# Fitting an antibody Fv to a bacterial DUF4248 protein

A site that mixes charged groups, exposed backbone and hydrophobic side chains poses a chemical problem: a binder must cover the nonpolar surface while replacing the hydrogen bonds that polar groups lose when water is displaced. The target here, a bacterial DUF4248 domain-containing protein, presented such a site across its helices and loops.

Target sequence: MEDEPVFRIRTYRKKELAHLYCPDITERCAIRTLTHWIKLNKELYAALLHTGYTPRARTFVPKQVSIIVRYLDEP

Starting Fv: VH: QVQLVQSGAEVKKPGASVKVSCKASGYSFESGSMHWVRQAPGQGLEWIGYIKTYIGIPYYNQKFKNRVTMTRDTSTSTAYMELSRLRSEDTAVYYCARTEYEEEIGRRIIDIWGQGTTLTVSS VL: DIQMTQSPSSLSASVGDRVTITCKASQSLLANGNNYLNWYQQKPGKAPKLLIYAASYLESGVPSRFSGSGSGTDFTLTISPVQAEDFATYYCQQNYSKPLTFGAGTKLELK

The predicted pose of the binder on its target:
Amino acid sequence: MEDEPVFRIRTYRKKELAHLYCPDITERCAIRTLTHWIKLNKELYAALLHTGYTPRARTFVPKQVSIIVRYLDEP
Amino acid sequence: QVQLVQSGAEVKKPGASVKVSCKASGYSFESGSMHWVRQAPGQGLEWIGYIKTYIGIPYYNQKFKNRVTMTRDTSTSTAYMELSRLRSEDTAVYYCARTEYEEEIGRRIIDIWGQGTTLTVSS
Amino acid sequence: DIQMTQSPSSLSASVGDRVTITCKASQSLLANGNNYLNWYQQKPGKAPKLLIYAASYLESGVPSRFSGSGSGTDFTLTISPVQAEDFATYYCQQNYSKPLTFGAGTKLELK
Repeated sequence: MEDEPVFRIRTYRKKELAHLYCPDITERCAIRTLTHWIKLNKELYAALLHTGYTPRARTFVPKQVSIIVRYLDEP
Repeated sequence: QVQLVQSGAEVKKPGASVKVSCKASGYSFESGSMHWVRQAPGQGLEWIGYIKTYIGIPYYNQKFKNRVTMTRDTSTSTAYMELSRLRSEDTAVYYCARTEYEEEIGRRIIDIWGQGTTLTVSS
Repeated sequence: DIQMTQSPSSLSASVGDRVTITCKASQSLLANGNNYLNWYQQKPGKAPKLLIYAASYLESGVPSRFSGSGSGTDFTLTISPVQAEDFATYYCQQNYSKPLTFGAGTKLELK
């Protein structure tokens, strides 16, 4: 089996990051799932909101990506 | 004080299954991931996979993916690894190990290990 | 899979010696400005213990006689001076990519 690429801290579209976490479902379902995980974790959600995140955001900047992987681990 | 306490030694016959438990205490169980690593007698360390304990999604080393299942129970802060279709080559000590997020490098590092569970597979 | 080659496989030392153990990765472990290489100590019958992470960061509670260096593919663990409690097996481990892999180990023995 080939090695998985190293996960990079960079800007991601929400759909791109959601797909990395949930590769086996539709893009819409993956986005919904990632959004749900974020909202359910009070510390994660609060930390993201401090950066200006909203649930309608379409991209995550590097700081937001680092916060997400801190709480959800890397995809 | 962070502690991982594993279930006791197991003796199994080829073809059977084993389920090892790993109970965490002293930290937020959902804040990290739980890894499983094995060590055959006189040999080095071999990574089996891990489970993201908050979202419950595992990732398996391809070598084991058809035979291993990792689960967790957040209500008891316990992770489980089940290995099926056992062979004599599966004789090893099985460790659970948790990760901690190291902010300086932005990555999770395996830092605390359980005491190990000895599995012997023999006829 | 990233292969981790440790050398030597074993060595003998006296208390007070300076020892070096090397680890070579089959590809670079550098990403995001960090080397994803860790060092563990294991004594017989015990679980591994983290010593060094990200090539050179000393884990809390680990004595300063342990140090790590290197970048990219070539890494070194240095113990100076060796103490009686340091006779053990040492493993490097990469967490750059999955699967996570360990070196075969280096056994440090009392001369």

Nothing was measured at the bench; all structures and effects on binding were computed. Each mutation was made on the baseline, the best design up to that round. Binder residues are marked VH or VL, and all others belong to the target. Numbering runs sequentially along each chain and follows no antibody scheme.

Round 1. VH p.Tyr59Asn replaced a CDR-H2 ring that lay against the target's Glu4. Predicted binding moved in neither direction, and the baseline stood. The asparagine hydrogen-bonded to Glu4, apparently an even trade for the ring's contact.

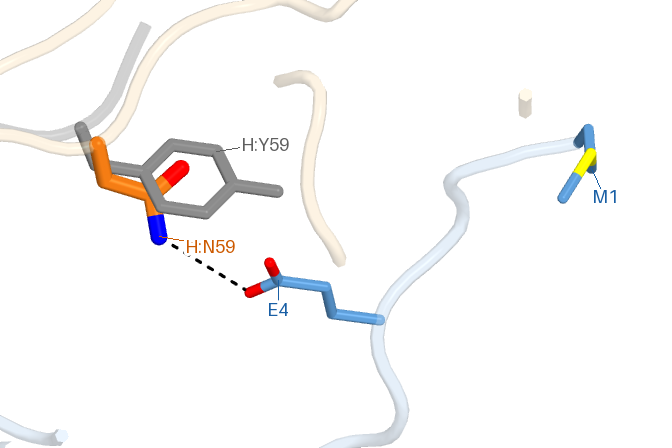
VH p.Tyr59Asn with target Met1 and Glu4; close-ups show the old side chain in gray, the new in orange and target residues in blue. The close-ups each come from a single predicted structure, whose polar contacts are dashed; the discussion ignores those that don't recur across predictions.

Round 2. VH p.Glu103Ala removed a CDR-H3 carboxylate that formed a salt bridge with Arg70. Applied to the baseline, it was predicted to be binding-neutral and was not kept. Alanine made no lasting contact, suggesting that the bridge had contributed little, as is common when water competes for the charges.

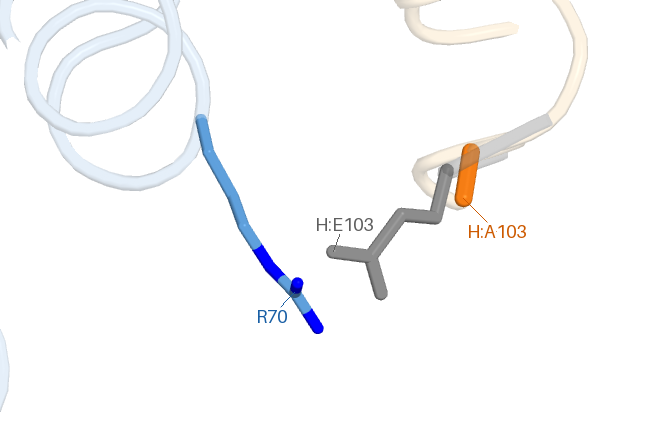
VH p.Glu103Ala with target Arg70.

Round 3. VH p.Ser33His put a ring in CDR-H1 where serine had hydrogen-bonded to Asp73. This binder was a far weaker predicted hit than the baseline. It could not be placed reliably on the target, so crowding by histidine was only a plausible explanation.

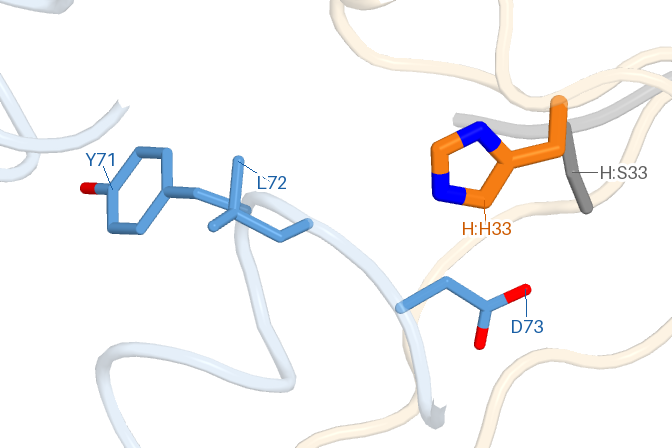
VH p.Ser33His with target Tyr71, Leu72 and Asp73.

Round 4. VH p.Ile57Leu moved the branch point of a CDR-H2 side chain resting on Trp37. Modelled binding showed no clear change, and the baseline stayed. Leucine still covered Trp37, although VH Tyr59 left Glu4. Either aliphatic shape seemed to suit the indole.

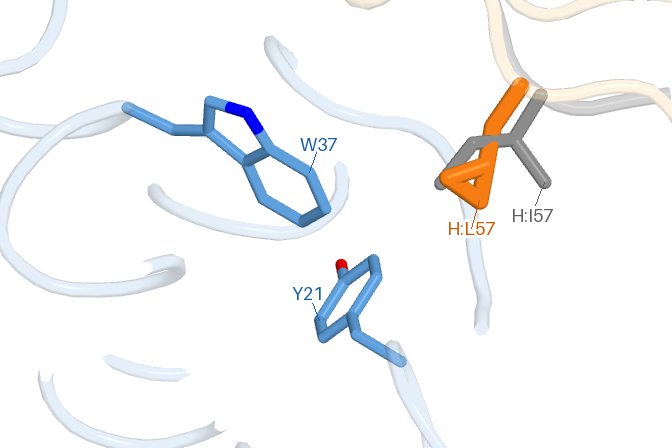
VH p.Ile57Leu with target Tyr21 and Trp37.

Round 5. VL p.Ala31Trp greatly enlarged a CDR-L1 residue that touched Val6. The mutation was computed to be binding-neutral and was set aside. Tryptophan lay against Arg8 instead, probably exchanging one contact for another of similar worth.

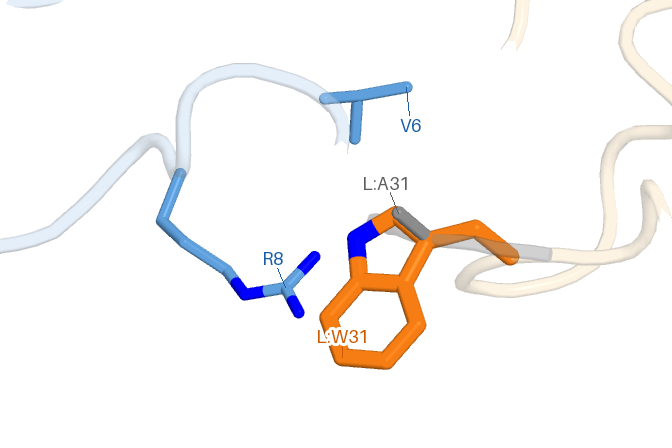
VL p.Ala31Trp with target Val6 and Arg8.

Round 6. VH p.Tyr50Phe took the hydroxyl from a CDR-H2 ring that grazed Asp73 and Glu74. The result was a predicted hit comparable to the baseline, which was retained. Phenylalanine grazed only Asp73, and VH Lys52 lost contact with Pro75; neither loss appeared to matter much.

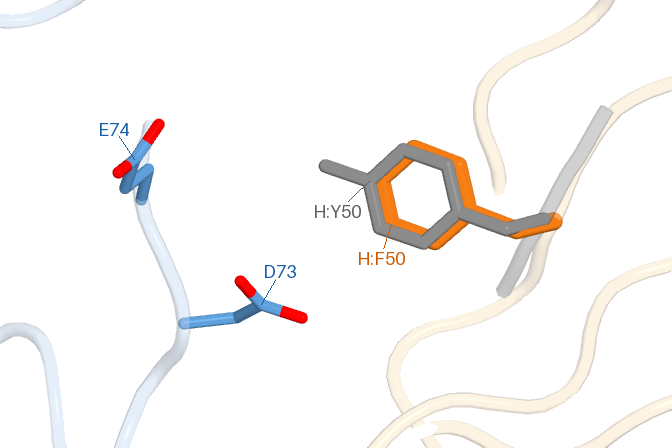
VH p.Tyr50Phe with target Asp73 and Glu74.

Round 7. VH p.Ser33Gly deleted the side chain of the serine bonded to Asp73. Predicted binding held level, so serine stayed. Glycine bonded to Asp73 through its backbone, and VH Arg108 gained a salt bridge there, while VL Lys98 lost its bond to Pro75. Other partners could apparently satisfy the aspartate.

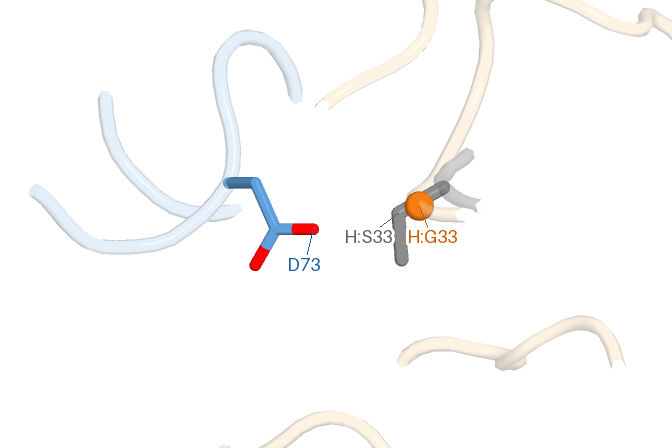
VH p.Ser33Gly with target Asp73.

Round 8. VH p.Ser31Ala removed the hydroxyl from a CDR-H1 residue with no persistent target contact. Applied to the baseline, it favored predicted binding and was carried forward. Alanine only brushed Tyr71, but neighboring VH Gly32 gained a backbone-to-backbone hydrogen bond with that residue. The less polar side chain may have let the loop settle against the helix.

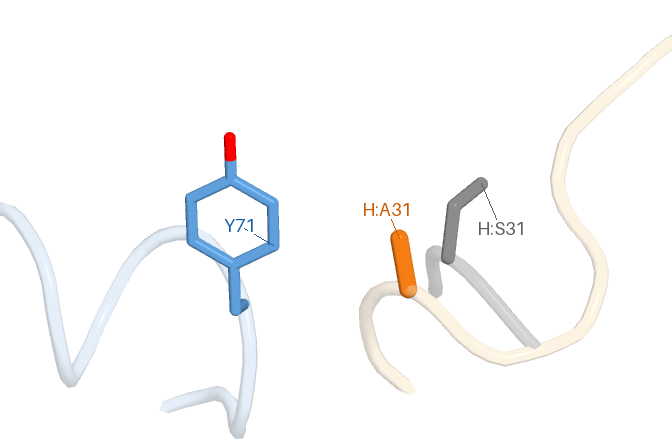
VH p.Ser31Ala with target Tyr71.

Round 9. VL p.Ala31Val added a branch to the CDR-L1 alanine, which now touched Val6 only lightly. This binder was a weaker predicted hit than the baseline. Valine left Val6 and merely skimmed Arg8. Since tryptophan had been tolerated, size alone was an unlikely cause; valine perhaps gave up one contact without securing another.

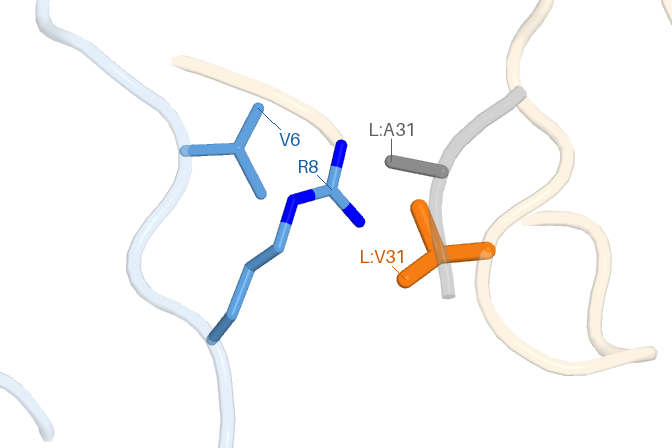
VL p.Ala31Val with target Val6 and Arg8.

Round 10. VH p.Glu103Asp shortened the acid paired with Arg70 by one methylene. Predicted binding went sharply downward. The salt bridge survived, but VH Gly32 lost its bond to Tyr71, and VH Tyr59 and VL Lys98 lost polar contacts with Glu4. As alanine had been harmless here, holding the bridge on a shorter tether may have pulled the interface out of register.

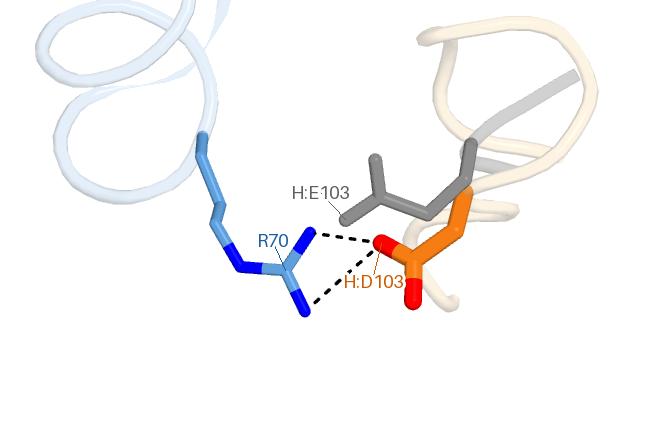
VH p.Glu103Asp with target Arg70.

Round 11. VH p.Gly106Lys placed a long cation at a CDR-H3 position that grazed Glu74. The mutation disfavored modelled binding. Lysine made only glancing contact with Ser66 and Glu74. Other residues gained contacts with Asp73 and Val6, but the bonds from VH Gly32 to Tyr71 and VH Tyr59 to Glu4 disappeared. The loop may have relied on glycine's flexibility.

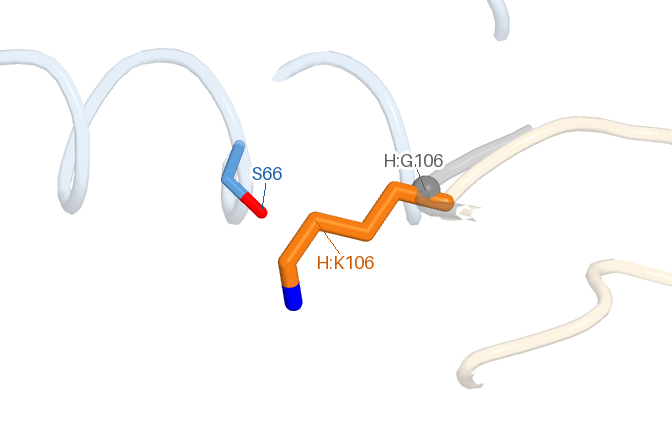
VH p.Gly106Lys with target Ser66.

Round 12. VH p.Lys52Ile replaced a CDR-H2 lysine that lay against Asp73 and Pro75 and hydrogen-bonded to the Glu74 backbone. The variant was a far weaker computed hit than the baseline. Isoleucine met Leu72 instead, and the pose shifted, breaking the VH Gly32 bond to Tyr71. VH Tyr50 took over contacts with Asp73 and Glu74, but probably could not replace a positive charge beside this acidic tail.

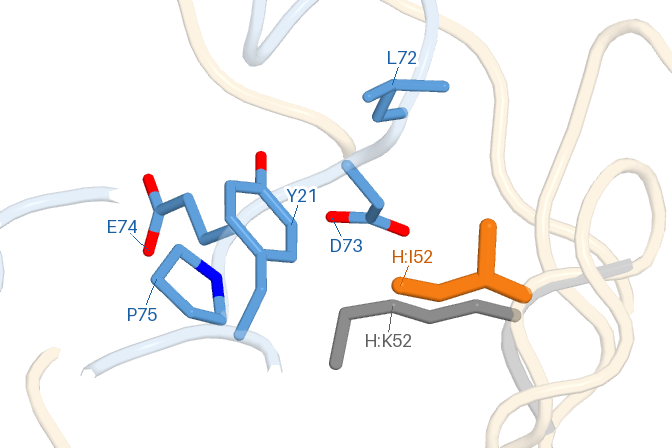
VH p.Lys52Ile with target Tyr21 and Leu72 through Pro75.

Round 13. VH p.Arg108Asp reversed the charge of a CDR-H3 residue that bonded to the Arg70 backbone and leaned on Asp73. Predicted binding fell steeply. No dependable pose emerged, although repulsion between the new carboxylate and Asp73 was a reasonable suspicion.

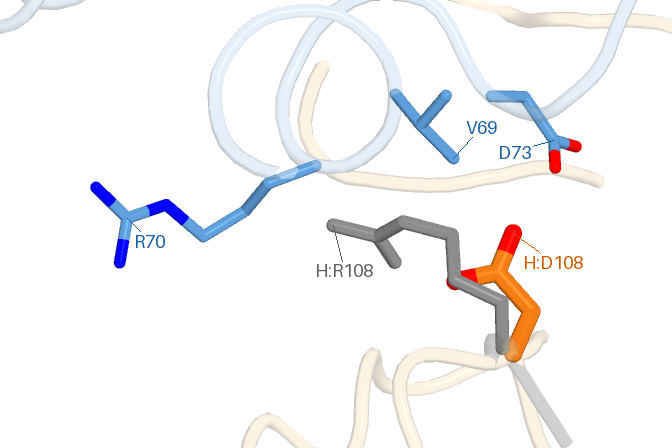
VH p.Arg108Asp with target Val69, Arg70 and Asp73.

Round 14. VH p.Ser33Met exchanged the serine bonded to Asp73 for a long thioether. Applied to the baseline, it strongly disfavored predicted binding. Methionine pressed against Asp73 without a hydrogen bond, and VH Gly32, VH Lys52 and VH Arg108 each lost a contact. Together with the histidine and glycine results, this pointed to room for only a small residue.

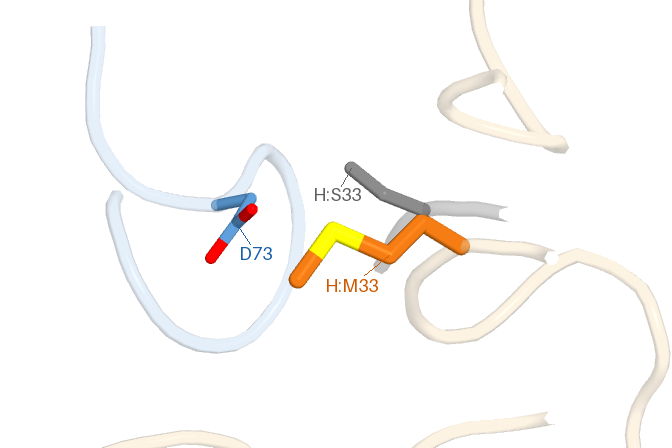
VH p.Ser33Met with target Asp73.

Round 15. VL p.Tyr36Trp enlarged a CDR-L1 ring that scarcely reached Val6. This binder was a stronger predicted hit and became the baseline. Both the indole and VH Arg107 now packed against Val6, and VL Tyr96 met Pro5. The added nonpolar contact seemingly outweighed the loss of VH Arg108's packing with Asp73 and VL Lys98's salt bridge with Glu4.

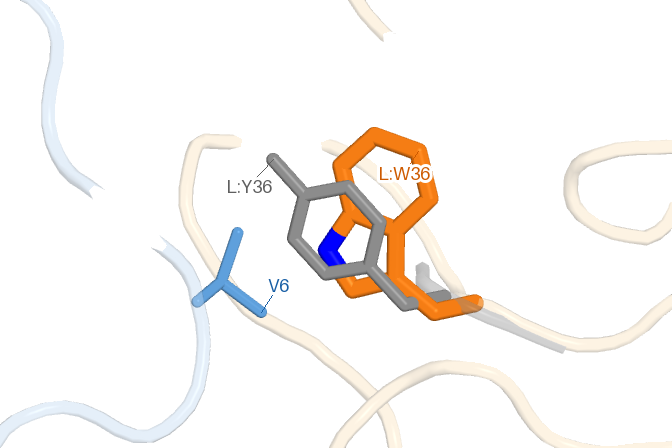
VL p.Tyr36Trp with target Val6.

Round 16. VH p.Lys52Asn substituted a short amide for the lysine spanning Asp73, Glu74 and Pro75. The predicted direction for binding was steeply downward. Asparagine bonded to the Leu72 backbone instead, and despite some gains elsewhere, VH Gly32 lost its bond to Tyr71. Like isoleucine, it presumably lacked the necessary reach and charge.

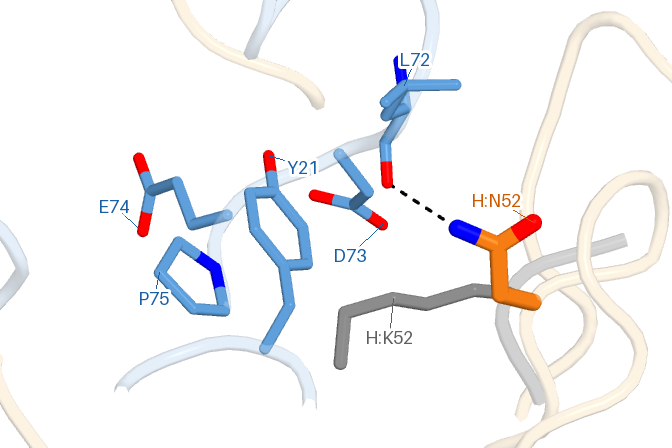
VH p.Lys52Asn with target Tyr21 and Leu72 through Pro75.

Round 17. VH p.Tyr101Arg put a cation in place of a CDR-H3 ring lying against Arg70. The mutation was predicted to disfavor binding. Arginine bridged to Glu43 and contacted Arg70 and Tyr71, but VH Gly32 lost its bond to Tyr71, VH Tyr54 its packing with Trp37, and VH Arg107 its contact with Val6. The new ion pair probably cost too much of the wider fit.

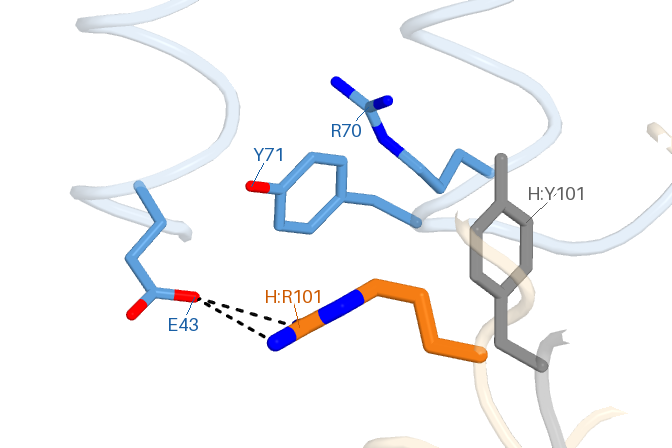
VH p.Tyr101Arg with target Glu43, Arg70 and Tyr71, the old binder superimposed on the new pose.

Round 18. VH p.Arg108Asn replaced the arginine bonded to the Arg70 backbone with a short, neutral amide. This binder was a far stronger predicted hit than the baseline and was kept. Asparagine hydrogen-bonded to the Val69 backbone and to Asp73, against which it also packed. CDR-H1 gained contacts from VH Ser28 to Glu43, VH Glu30 to Asn41 and VH Ala31 to Tyr71, while contacts with Pro75 and Tyr21 and the VH Glu103 salt bridge were lost. The compact side chain likely allowed a closer fit and, unlike aspartate, could donate hydrogen bonds.

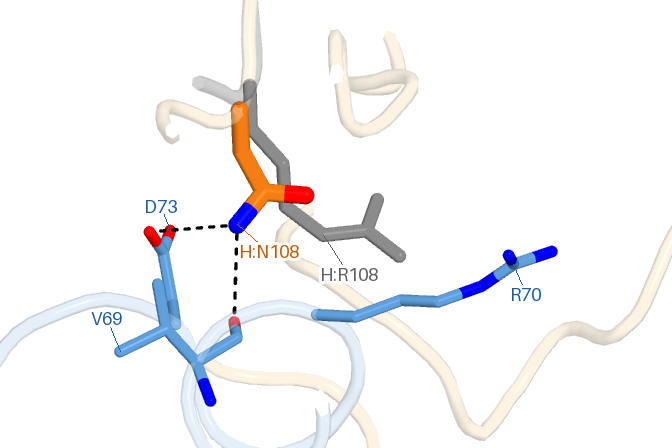
VH p.Arg108Asn with target Val69, Arg70 and Asp73.

The best design combined VH p.Ser31Ala + VL p.Tyr36Trp + VH p.Arg108Asn. Its interface was modelled with confidence, and its predicted binding was far better than that of the starting Fv.

Final Fv: VH: QVQLVQSGAEVKKPGASVKVSCKASGYSFEAGSMHWVRQAPGQGLEWIGYIKTYIGIPYYNQKFKNRVTMTRDTSTSTAYMELSRLRSEDTAVYYCARTEYEEEIGRNIIDIWGQGTTLTVSS VL: DIQMTQSPSSLSASVGDRVTITCKASQSLLANGNNWLNWYQQKPGKAPKLLIYAASYLESGVPSRFSGSGSGTDFTLTISPVQAEDFATYYCQQNYSKPLTFGAGTKLELK

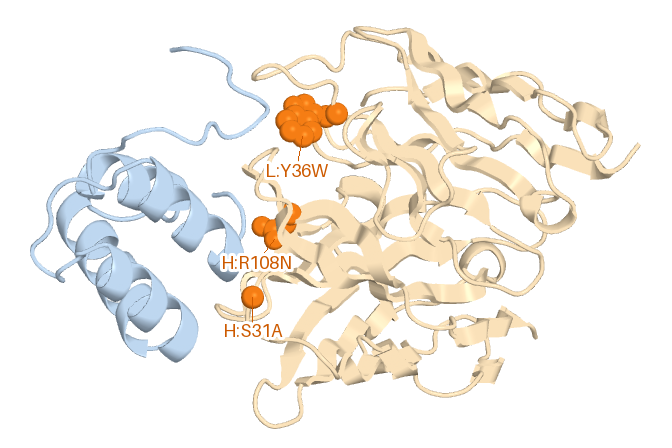
The final complex, with the target pale blue, the binder pale orange and side chains differing from the start as orange spheres.

The predictions favored a binder organized around target residues Val69 to Glu74, above all Asp73. That aspartate was best served by a small residue at VH 33, lysine at VH 52 and a compact, neutral hydrogen-bond donor at VH 108. Nearby, alanine was preferred at VH 31 and tyrosine at VH 101. The backbone bond from VH Gly32 to Tyr71 appeared with one improvement and vanished in many poorer variants, making it a useful sign of good seating. Two nonpolar patches completed the interface: Trp37, covered by VH Tyr54 and aliphatic residues at VH 55 and VH 57, and Val6, which favored tryptophan at VL 36.

The predictions argued against bulk at VH 33, shorter uncharged residues at VH 52, aspartate at VH 103 or VH 108, arginine at VH 101, lysine at VH 106 and valine at VL 31. Salt bridges to Arg70 or Glu43 brought no evident benefit by themselves. Close packing and well-placed hydrogen bonds appeared to count for more.